The target is a bacterial cytochrome c-552/4 domain-containing protein: MKRRFSPLVLLSTLALATGLIGQDFTYVGAAKCAICHKTEKQGQQYPIWQGTKHSQSFAALSSPQAAVVAKQANVQNPVESLDCLKCHAPLYEKAAELKAEGVTCEVCHGPGSEYKKLNIMKDKALSKQNGLIIYDSQDAIQKQCLTCHANAHGKSFDFAAALEKIKHNKPAE

The starting binder is a nanobody: DVQLQESGGGLVQAGGSLRLSCAASGSISKFLYLGWWRQAPGKEREFVARIQNGEYTYLADSVKGRFTISIDSAENTLALQMNRLKPEDTAVYYCFAARTRAYWGQGTQVTVSS

Predicted structure:
């Protein structure tokens, strides 16, 4: 007596990918920060940034000096090269329309679509929940700086001097 | 593809004034960065002034209080008004415009005699 087993039920399990429902944050550009970060009473964070080389970093790629650096690095068009843009216009991939602003507020602080809202910006914990990056130690600040400044163009990086040039503390209330 | 052309350069006595203009072949109002740079003989090209987002101006310390940058929307031009000119302002002045791409003008010579 031969028992026939027929075990051909192919159960096609359709794996349903449950997407993470999270808050999407987008880059809004430095001009949106200027609305509330411009005046002396507000602490002049936008004018201070305007005075730094960070605000000029994309324009620098089109200079004659950049042409020399690009030839030495075998780069044909620095304004379109990822190797150059990762430091001179870091939002190139995520917000290409903001490229000409250079190294902006949102490069260090994260995308501001939510935390730029007044009721969120006034609450530090809520701002952090909505994409604001806050640097709460000099080690954390330096680590962020070194993502680009670690041996850039063969130059050493003086963190203390650099921090003095770019710091933009809120005024005391 | 945008072409930029400067005009208004020339020879001027110290203390005098010049107005530079930069004409664009496309709409100038669409750029995030509109500015002026300059290059003196034997020196690197240096920043002079810019307008960001058609509104936010910034001038180099060496020209603050003497130079003014503006947009003429009707003429589709960027302007640099240069007052109380010094011999140190002698340079080729370049118009610069950027959004996702960057464009330079060919430059205009400014010469300030003592």
């Amino acid at each position: 007596m031969k028992r026939r087993f027929s075990p051909l039920v192919l159960l096609s399990t359709l794996a349903l990918a449950t997407g993470l429902i999270g808050q999407d944050f987008t880059y809004v550009g430095a001009a949106k920060c200027a609305i509330c970060h411009k005046t002396e009473k507000q602490g002049q964070q936008y004018p201070i940034w305007q005075g730094t080389k960070h605000s000029q970093s994309f324009a620098a790629l089109s200079s004659p000096q950049a042409a020399v650096v690009a030839k030495q690095a075998n780069v044909q068009n620095p304004v379109e090269s990822l190797d150059c843009l990762k430091c001179h216009a870091p939002l190139y991939e995520k917000a290409a329309e903001l490229k000409a602003e250079g190294v902006t507020c949102e490069v260090c602080h994260g995308p501001g679509s939510e935390y730029k809202k007044l009721n969120i910006m006034k609450d530090k914990a809520l701002s952090k929940q909505n994409g604001l990056i806050i640097y709460d130690s000099q080690d954390a600040i330096q680590k962020q700086c070194l993502t680009c400044h670690a041996n850039a163009h063969g130059k050493s990086f003086d963190f203390a001097a650099a921090l003095e040039k770019i710091k933009h503390n809120k005024p005391a209330e | 593809d945008v072409q930029l052309q400067e005009s208004g350069g020339g020879l001027v006595q110290a203390g005098g004034s010049l107005r530079l203009s930069c004409a664009a072949s496309g709409s100038i109002s669409k750029f995030l960065y509109l500015g002026w740079w300059r290059q003196a003989p034997g020196k690197e090209r240096e920043f002079v002034a810019r307008i960001q987002n058609g509104e936010y101006t910034y001038l180099a310390d060496s020209v603050k209080g003497r130079f003014t940058i503006s947009i003429d929307s009707a003429e589709n031009t960027l302007a640099l008004q240069m007052n109380r000119l010094k011999p140190e302002d002698t340079a080729v002045y370049y118009c610069f415009a950027a959004r996702t791409r960057a464009y330079w003008g060919q430059g205009t010579q400014v010469t300030v005699s003592s």

The site is mostly helical, taking in target Ala31 to Lys38, Tyr46 to Gln65, and a patch around Ala100. All three nanobody CDR loops reach it, as do several framework residues. Numbering runs sequentially along each chain, without an antibody scheme.

All structures and binding effects here are computed, and only experiments could confirm them. Each candidate adds substitutions to the running best, initially the starting nanobody.

## Candidate 1: N53L+R99Q+R101Y

Problem: Binder Asn53 rests against target Ala31, Arg99 shares a backbone hydrogen bond with target Ala100, and Arg101 grazes target Glu80. What happens when all three change?

Solution: Predicted affinity decreases sharply. The nanobody cannot be placed reliably, and no single substitution can be blamed.

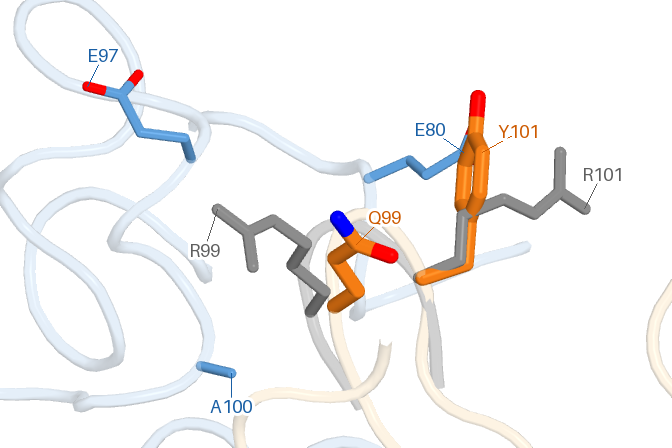
R99Q+R101Y overlaid on the earlier pose, with old side chains gray, new ones orange, and target Glu80, Glu97 and Ala100 blue. These views use one predicted model apiece and draw its polar contacts as dashes; the text follows the consensus of the predictions, so the two can differ.

## Candidate 2: A98F

Problem: Ala98 in CDR3 sits against target Phe58. How does an aromatic ring fare here?

Solution: It is predicted to weaken binding greatly, leaving no trustworthy pose. A space that suits a methyl group is probably too tight for a ring.

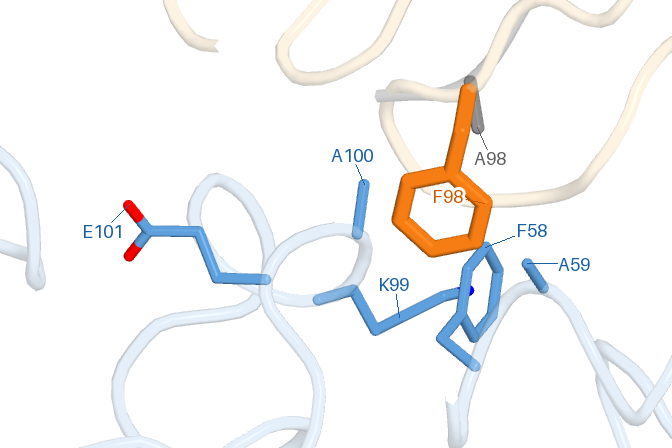
A98F overlaid on the earlier pose, near target Phe58, Ala59 and Ala100.

## Candidate 3: N53D+R99K

Problem: Binder Asn53 touches target Ala31, and binder Arg99 bonds backbone to backbone with target Ala100. What do aspartate and lysine do?

Solution: Predicted affinity increases substantially, making this the running best. Both contacts persist, while binder Lys99 and Thr100 now lean on target Glu97 and Ala96, respectively. That closer CDR3 fit may outweigh two apparent costs: Asp53 lies near the like charge of target Glu101, and binder Gln52 loses its hydrogen bond to target Tyr46.

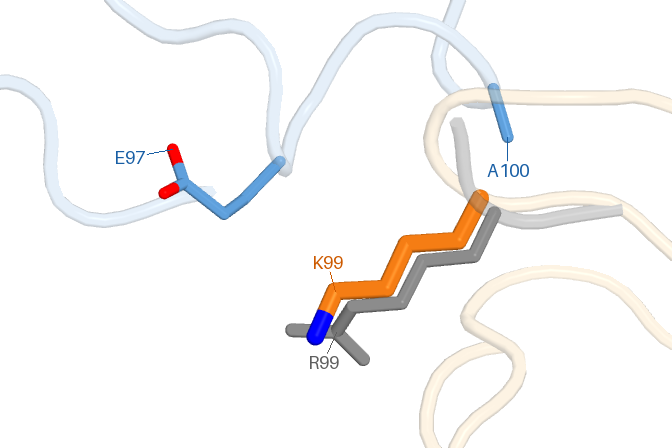
R99K with target Glu97 and Ala100.

## Candidate 4: L32M+T100I

Problem: Leu32 in CDR1 nestles against target Leu98, Ala100 and Glu101. Binder Thr100 touches target Ala96 and bonds through its backbone to target Lys99. How do methionine and isoleucine compare?

Solution: The pair is far inferior by the score, and its placement is uncertain. Either new shape might disturb the fit on this patch.

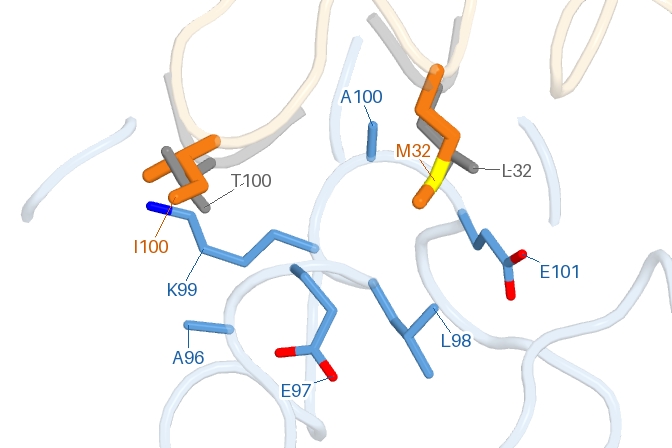
L32M+T100I with target Ala96 through Glu101.

## Candidate 5: K99R

Problem: Binder Lys99 lies against target Glu97 and keeps the backbone bond to target Ala100. What if arginine returns?

Solution: The reversal is predicted to weaken binding markedly, so lysine matters in this background. Arginine retains the backbone bond and even forms a salt bridge with target Glu97, so the contacts do not explain the loss.

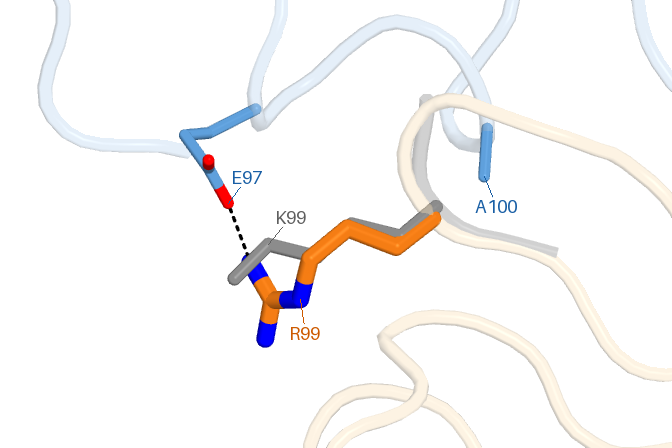
K99R with target Glu97 and Ala100.

## Candidate 6: L32P+Y56I+A98P

Problem: Binder Leu32 meets the target's Leu98 patch, Ala98 meets target Phe58, and Tyr56 in CDR2 covers target Ala31, Ala34, Lys38 and Tyr46. What follows from two prolines and an isoleucine?

Solution: Predicted affinity decreases steeply, and no dependable pose emerges. Proline may distort the loops, and isoleucine may cover less surface than tyrosine, but these effects cannot be separated.

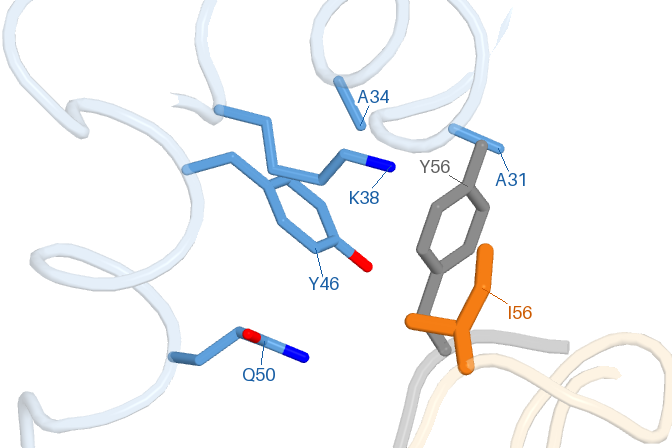
Y56I overlaid on the earlier pose, near target Ala31, Ala34, Lys38 and Tyr46.

## Candidate 7: Y33S+K99F

Problem: Tyr33 in CDR1 hydrogen-bonds to target Gln56 and touches target Ala59, while binder Lys99 adjoins target Glu97. How do serine and phenylalanine fare?

Solution: They are predicted to weaken binding severely, with no reliable pose. Serine may be too short to reach tyrosine's partners, and phenylalanine offers an acidic neighbour no complementary charge.

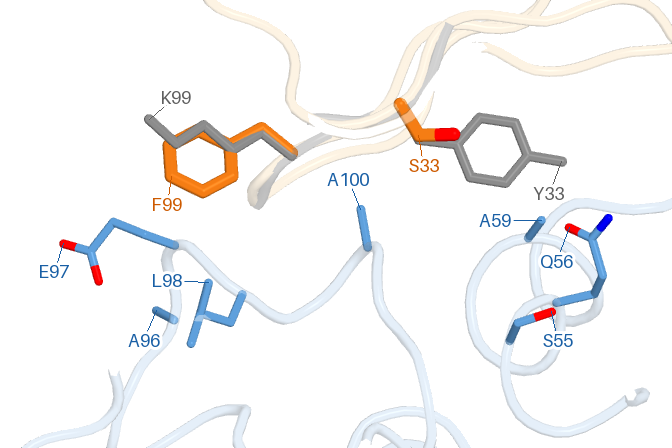
Y33S+K99F overlaid on the earlier pose, near target Gln56, Ala59 and Glu97.

## Candidate 8: Q52F+Y58W+K99R

Problem: In CDR2, Gln52 touches target Trp49 and hydrogen-bonds to target Gln50, while Tyr58 covers target Gln50 and Gly51. What if both change, along with binder Lys99 beside target Glu97?

Solution: This candidate is superior by the score and becomes the running best. Phe52 contacts target Trp49 and Glu101, and Trp58 extends to target Pro47. Arg99 forms a salt bridge with target Glu97 and bonds to its backbone. Binder Arg50 and Thr57 gain hydrogen bonds to target Gln56 and Gln50, respectively, and binder Asp53 no longer sits close to target Glu101.

Since K99R alone was unfavorable, broader aromatic packing plausibly drives the gain, though neither ring is introduced separately.

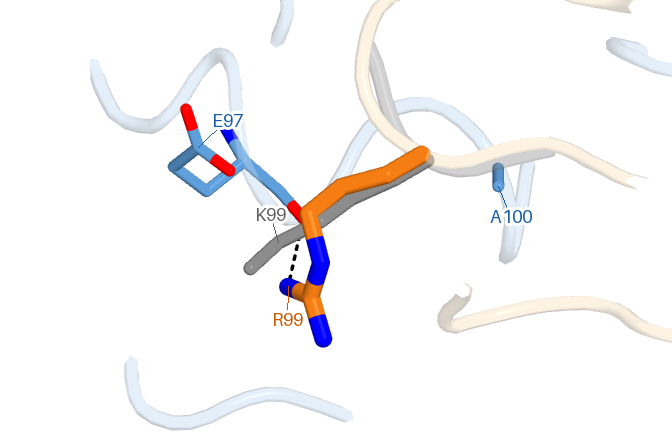
K99R beside target Glu97 and Ala100.

## Candidate 9: D53W+Y56D

Problem: Binder Asp53 touches target Ala31, and binder Tyr56 spans target Ala31, Ala34 and Tyr46. What if the acidic and aromatic positions trade places?

Solution: Predicted affinity decreases greatly. Trp53 reaches target Leu98 and Glu101, and Asp56 hydrogen-bonds to target Tyr46 and Gln50. However, neither covers the two alanines, and binder Arg50, Thr57 and Arg99 lose hydrogen bonds. The new contacts apparently cannot repay those losses.

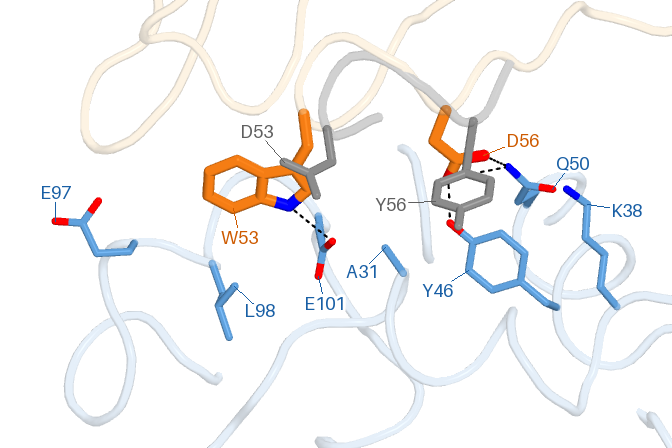
D53W+Y56D with target Ala31, Tyr46, Gln50, Leu98 and Glu101.

## Candidate 10: Y33S+W58S

Problem: Binder Tyr33 engages target Gln56 and Ala59, and binder Trp58 lies across target Pro47, Gln50 and Gly51. What does serine do at both positions?

Solution: The result is far inferior by the score and has no convincing pose. Removing both rings probably strips away too much contact surface.

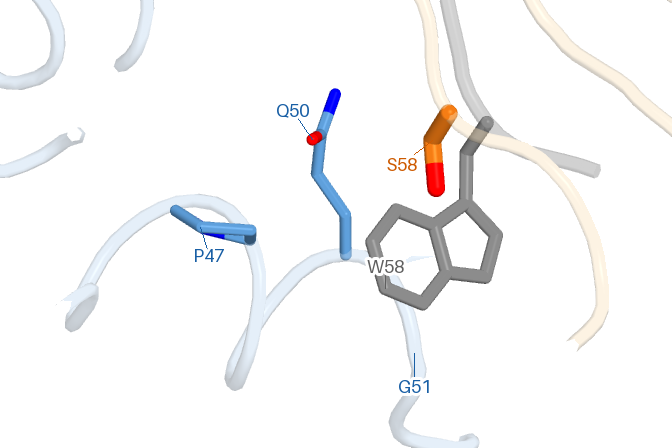
W58S with target Pro47, Gln50 and Gly51.

## Candidate 11: Y56E

Problem: Binder Tyr56 rests on target Ala31, Ala34 and Tyr46. How does glutamate compare?

Solution: This substitution alone is predicted to weaken binding drastically, leaving the pose unresolved. The largely nonpolar patch seems to prefer a ring, consistent with the candidates carrying isoleucine or aspartate here.

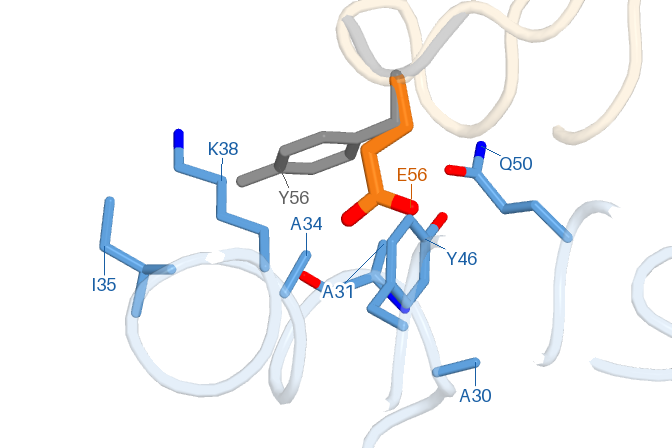
Y56E overlaid on the earlier pose, near target Ala31, Ala34, Lys38 and Tyr46.

## Candidate 12: F96I

Problem: Phe96 in CDR3 presses on target Ala59. What does isoleucine change?

Solution: It is predicted to strengthen binding and joins the running best. Ile96 keeps that contact, and framework Trp37 now reaches target Ala60, although binder Glu44 and Arg50 lose hydrogen bonds to target Gln65 and Gln56. The smaller side chain may let the target helix settle closer.

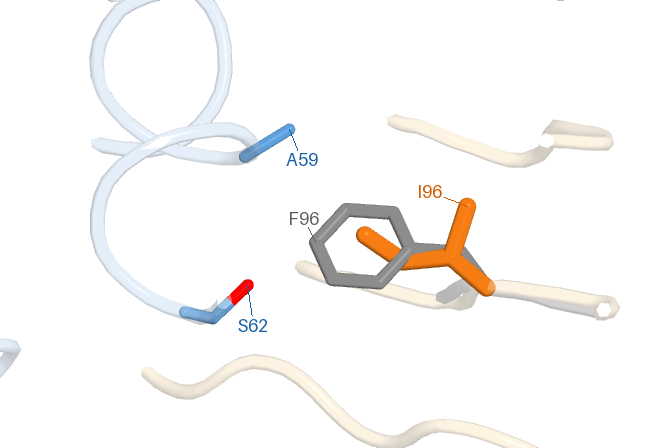
F96I with target Ala59 and Ser62.

## Candidate 13: L32H+R50L+T57Q

Problem: Binder Leu32 sits on the target's Leu98 patch. In CDR2, Arg50 hydrogen-bonds to target Ser55 and the Gln50 backbone, and Thr57 uses its own backbone to bond to target Gln50. What does replacing all three do?

Solution: Predicted affinity decreases heavily, and the model finds no secure placement. Leucine cannot make arginine's side-chain bonds, and histidine brings polarity to a nonpolar contact, so either could contribute.

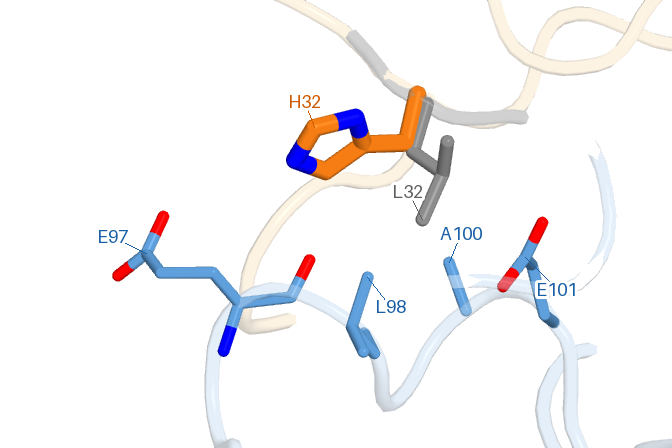
L32H overlaid on the earlier pose, near target Leu98, Ala100 and Glu101.

## Candidate 14: F52L

Problem: Binder Phe52 now touches target Trp49, Ser55 and Glu101. How does leucine fare?

Solution: It is inferior by the score. Leu52 keeps the other contacts but misses target Ser55, and a hydrogen bond to the target Gln50 backbone passes from binder Arg50 to Trp58. The ring probably fills this space more completely.

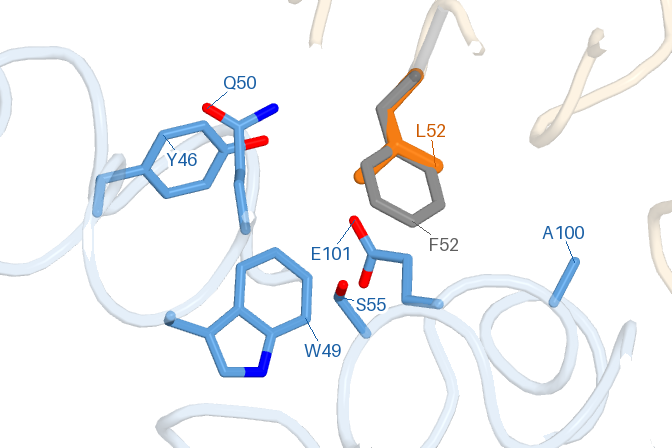
F52L with target Trp49, Gln50, Ser55 and Glu101.

## Candidate 15: R50K+F52L+W58Y

Problem: Binder Arg50, Phe52 and Trp58 together contact target Pro47, Trp49, Gln50, Gly51, Ser55 and Glu101. What happens when each gets smaller?

Solution: Predicted affinity is essentially unchanged, and the running best stays. Lys50 preserves arginine's hydrogen bonds and adds packing against target Gln50 and Gln56. Leu52 touches only target Trp49, Tyr58 misses target Pro47, and binder Thr57 loses its backbone bond. Together, R50K and W58Y appear to offset the cost of F52L.

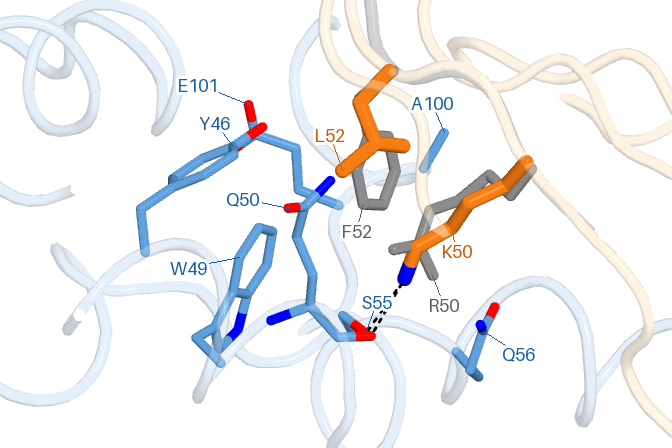
R50K+F52L with target Trp49, Gln50, Ser55 and Gln56.

## What this target wants

The overall best is candidate 12, carrying Q52F+N53D+Y58W+F96I: DVQLQESGGGLVQAGGSLRLSCAASGSISKFLYLGWWRQAPGKEREFVARIFDGEYTWLADSVKGRFTISIDSAENTLALQMNRLKPEDTAVYYCIAARTRAYWGQGTQVTVSS

It is far superior to the start by the score, and its interface is modelled with confidence.

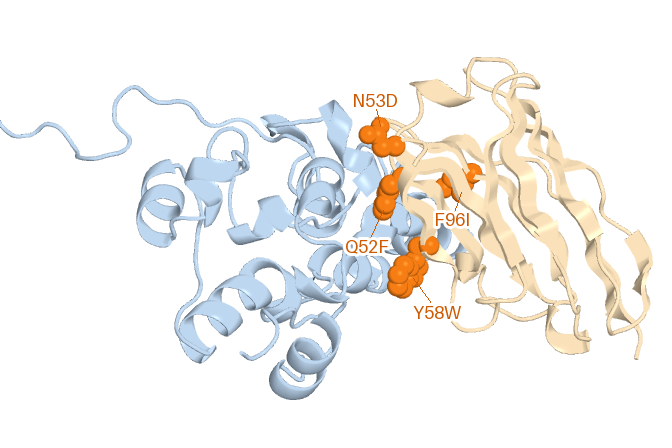
The final complex, with the target pale blue, the binder pale orange, and side chains that differ from the start as orange spheres.

The predictions favor aromatic coverage from CDR2: Tyr56 over target Ala31, Ala34 and Tyr46, Phe52 against target Trp49, and Trp58 across target Pro47, Gln50 and Gly51. Binder position 50 suits a long hydrogen-bond donor reaching target Gln50 and Ser55. Arginine serves, as does lysine alongside Leu52 and Tyr58.

Around target Phe58 and Ala59, they favor compact nonpolar side chains, binder Ile96 and Ala98, with Tyr33 bonding to target Gln56 and framework Trp37 and Trp104 packing nearby. On the target's Ala96 to Glu101 stretch, they favor keeping binder Leu32 and the backbone bonds from positions 99 and 100. A basic residue suits binder position 99, with the choice of lysine or arginine apparently depending on the other substitutions.

The clearest changes to avoid in the binder are a bulky ring at 98, an acid at 56, and leucine at 52 on its own. Loop prolines, serine at 33 or 58, and replacements for Leu32 are also disfavored, though only tested in combinations. Overall, the predictions appear to favor well-fitted packing more consistently than an extra salt bridge or hydrogen bond.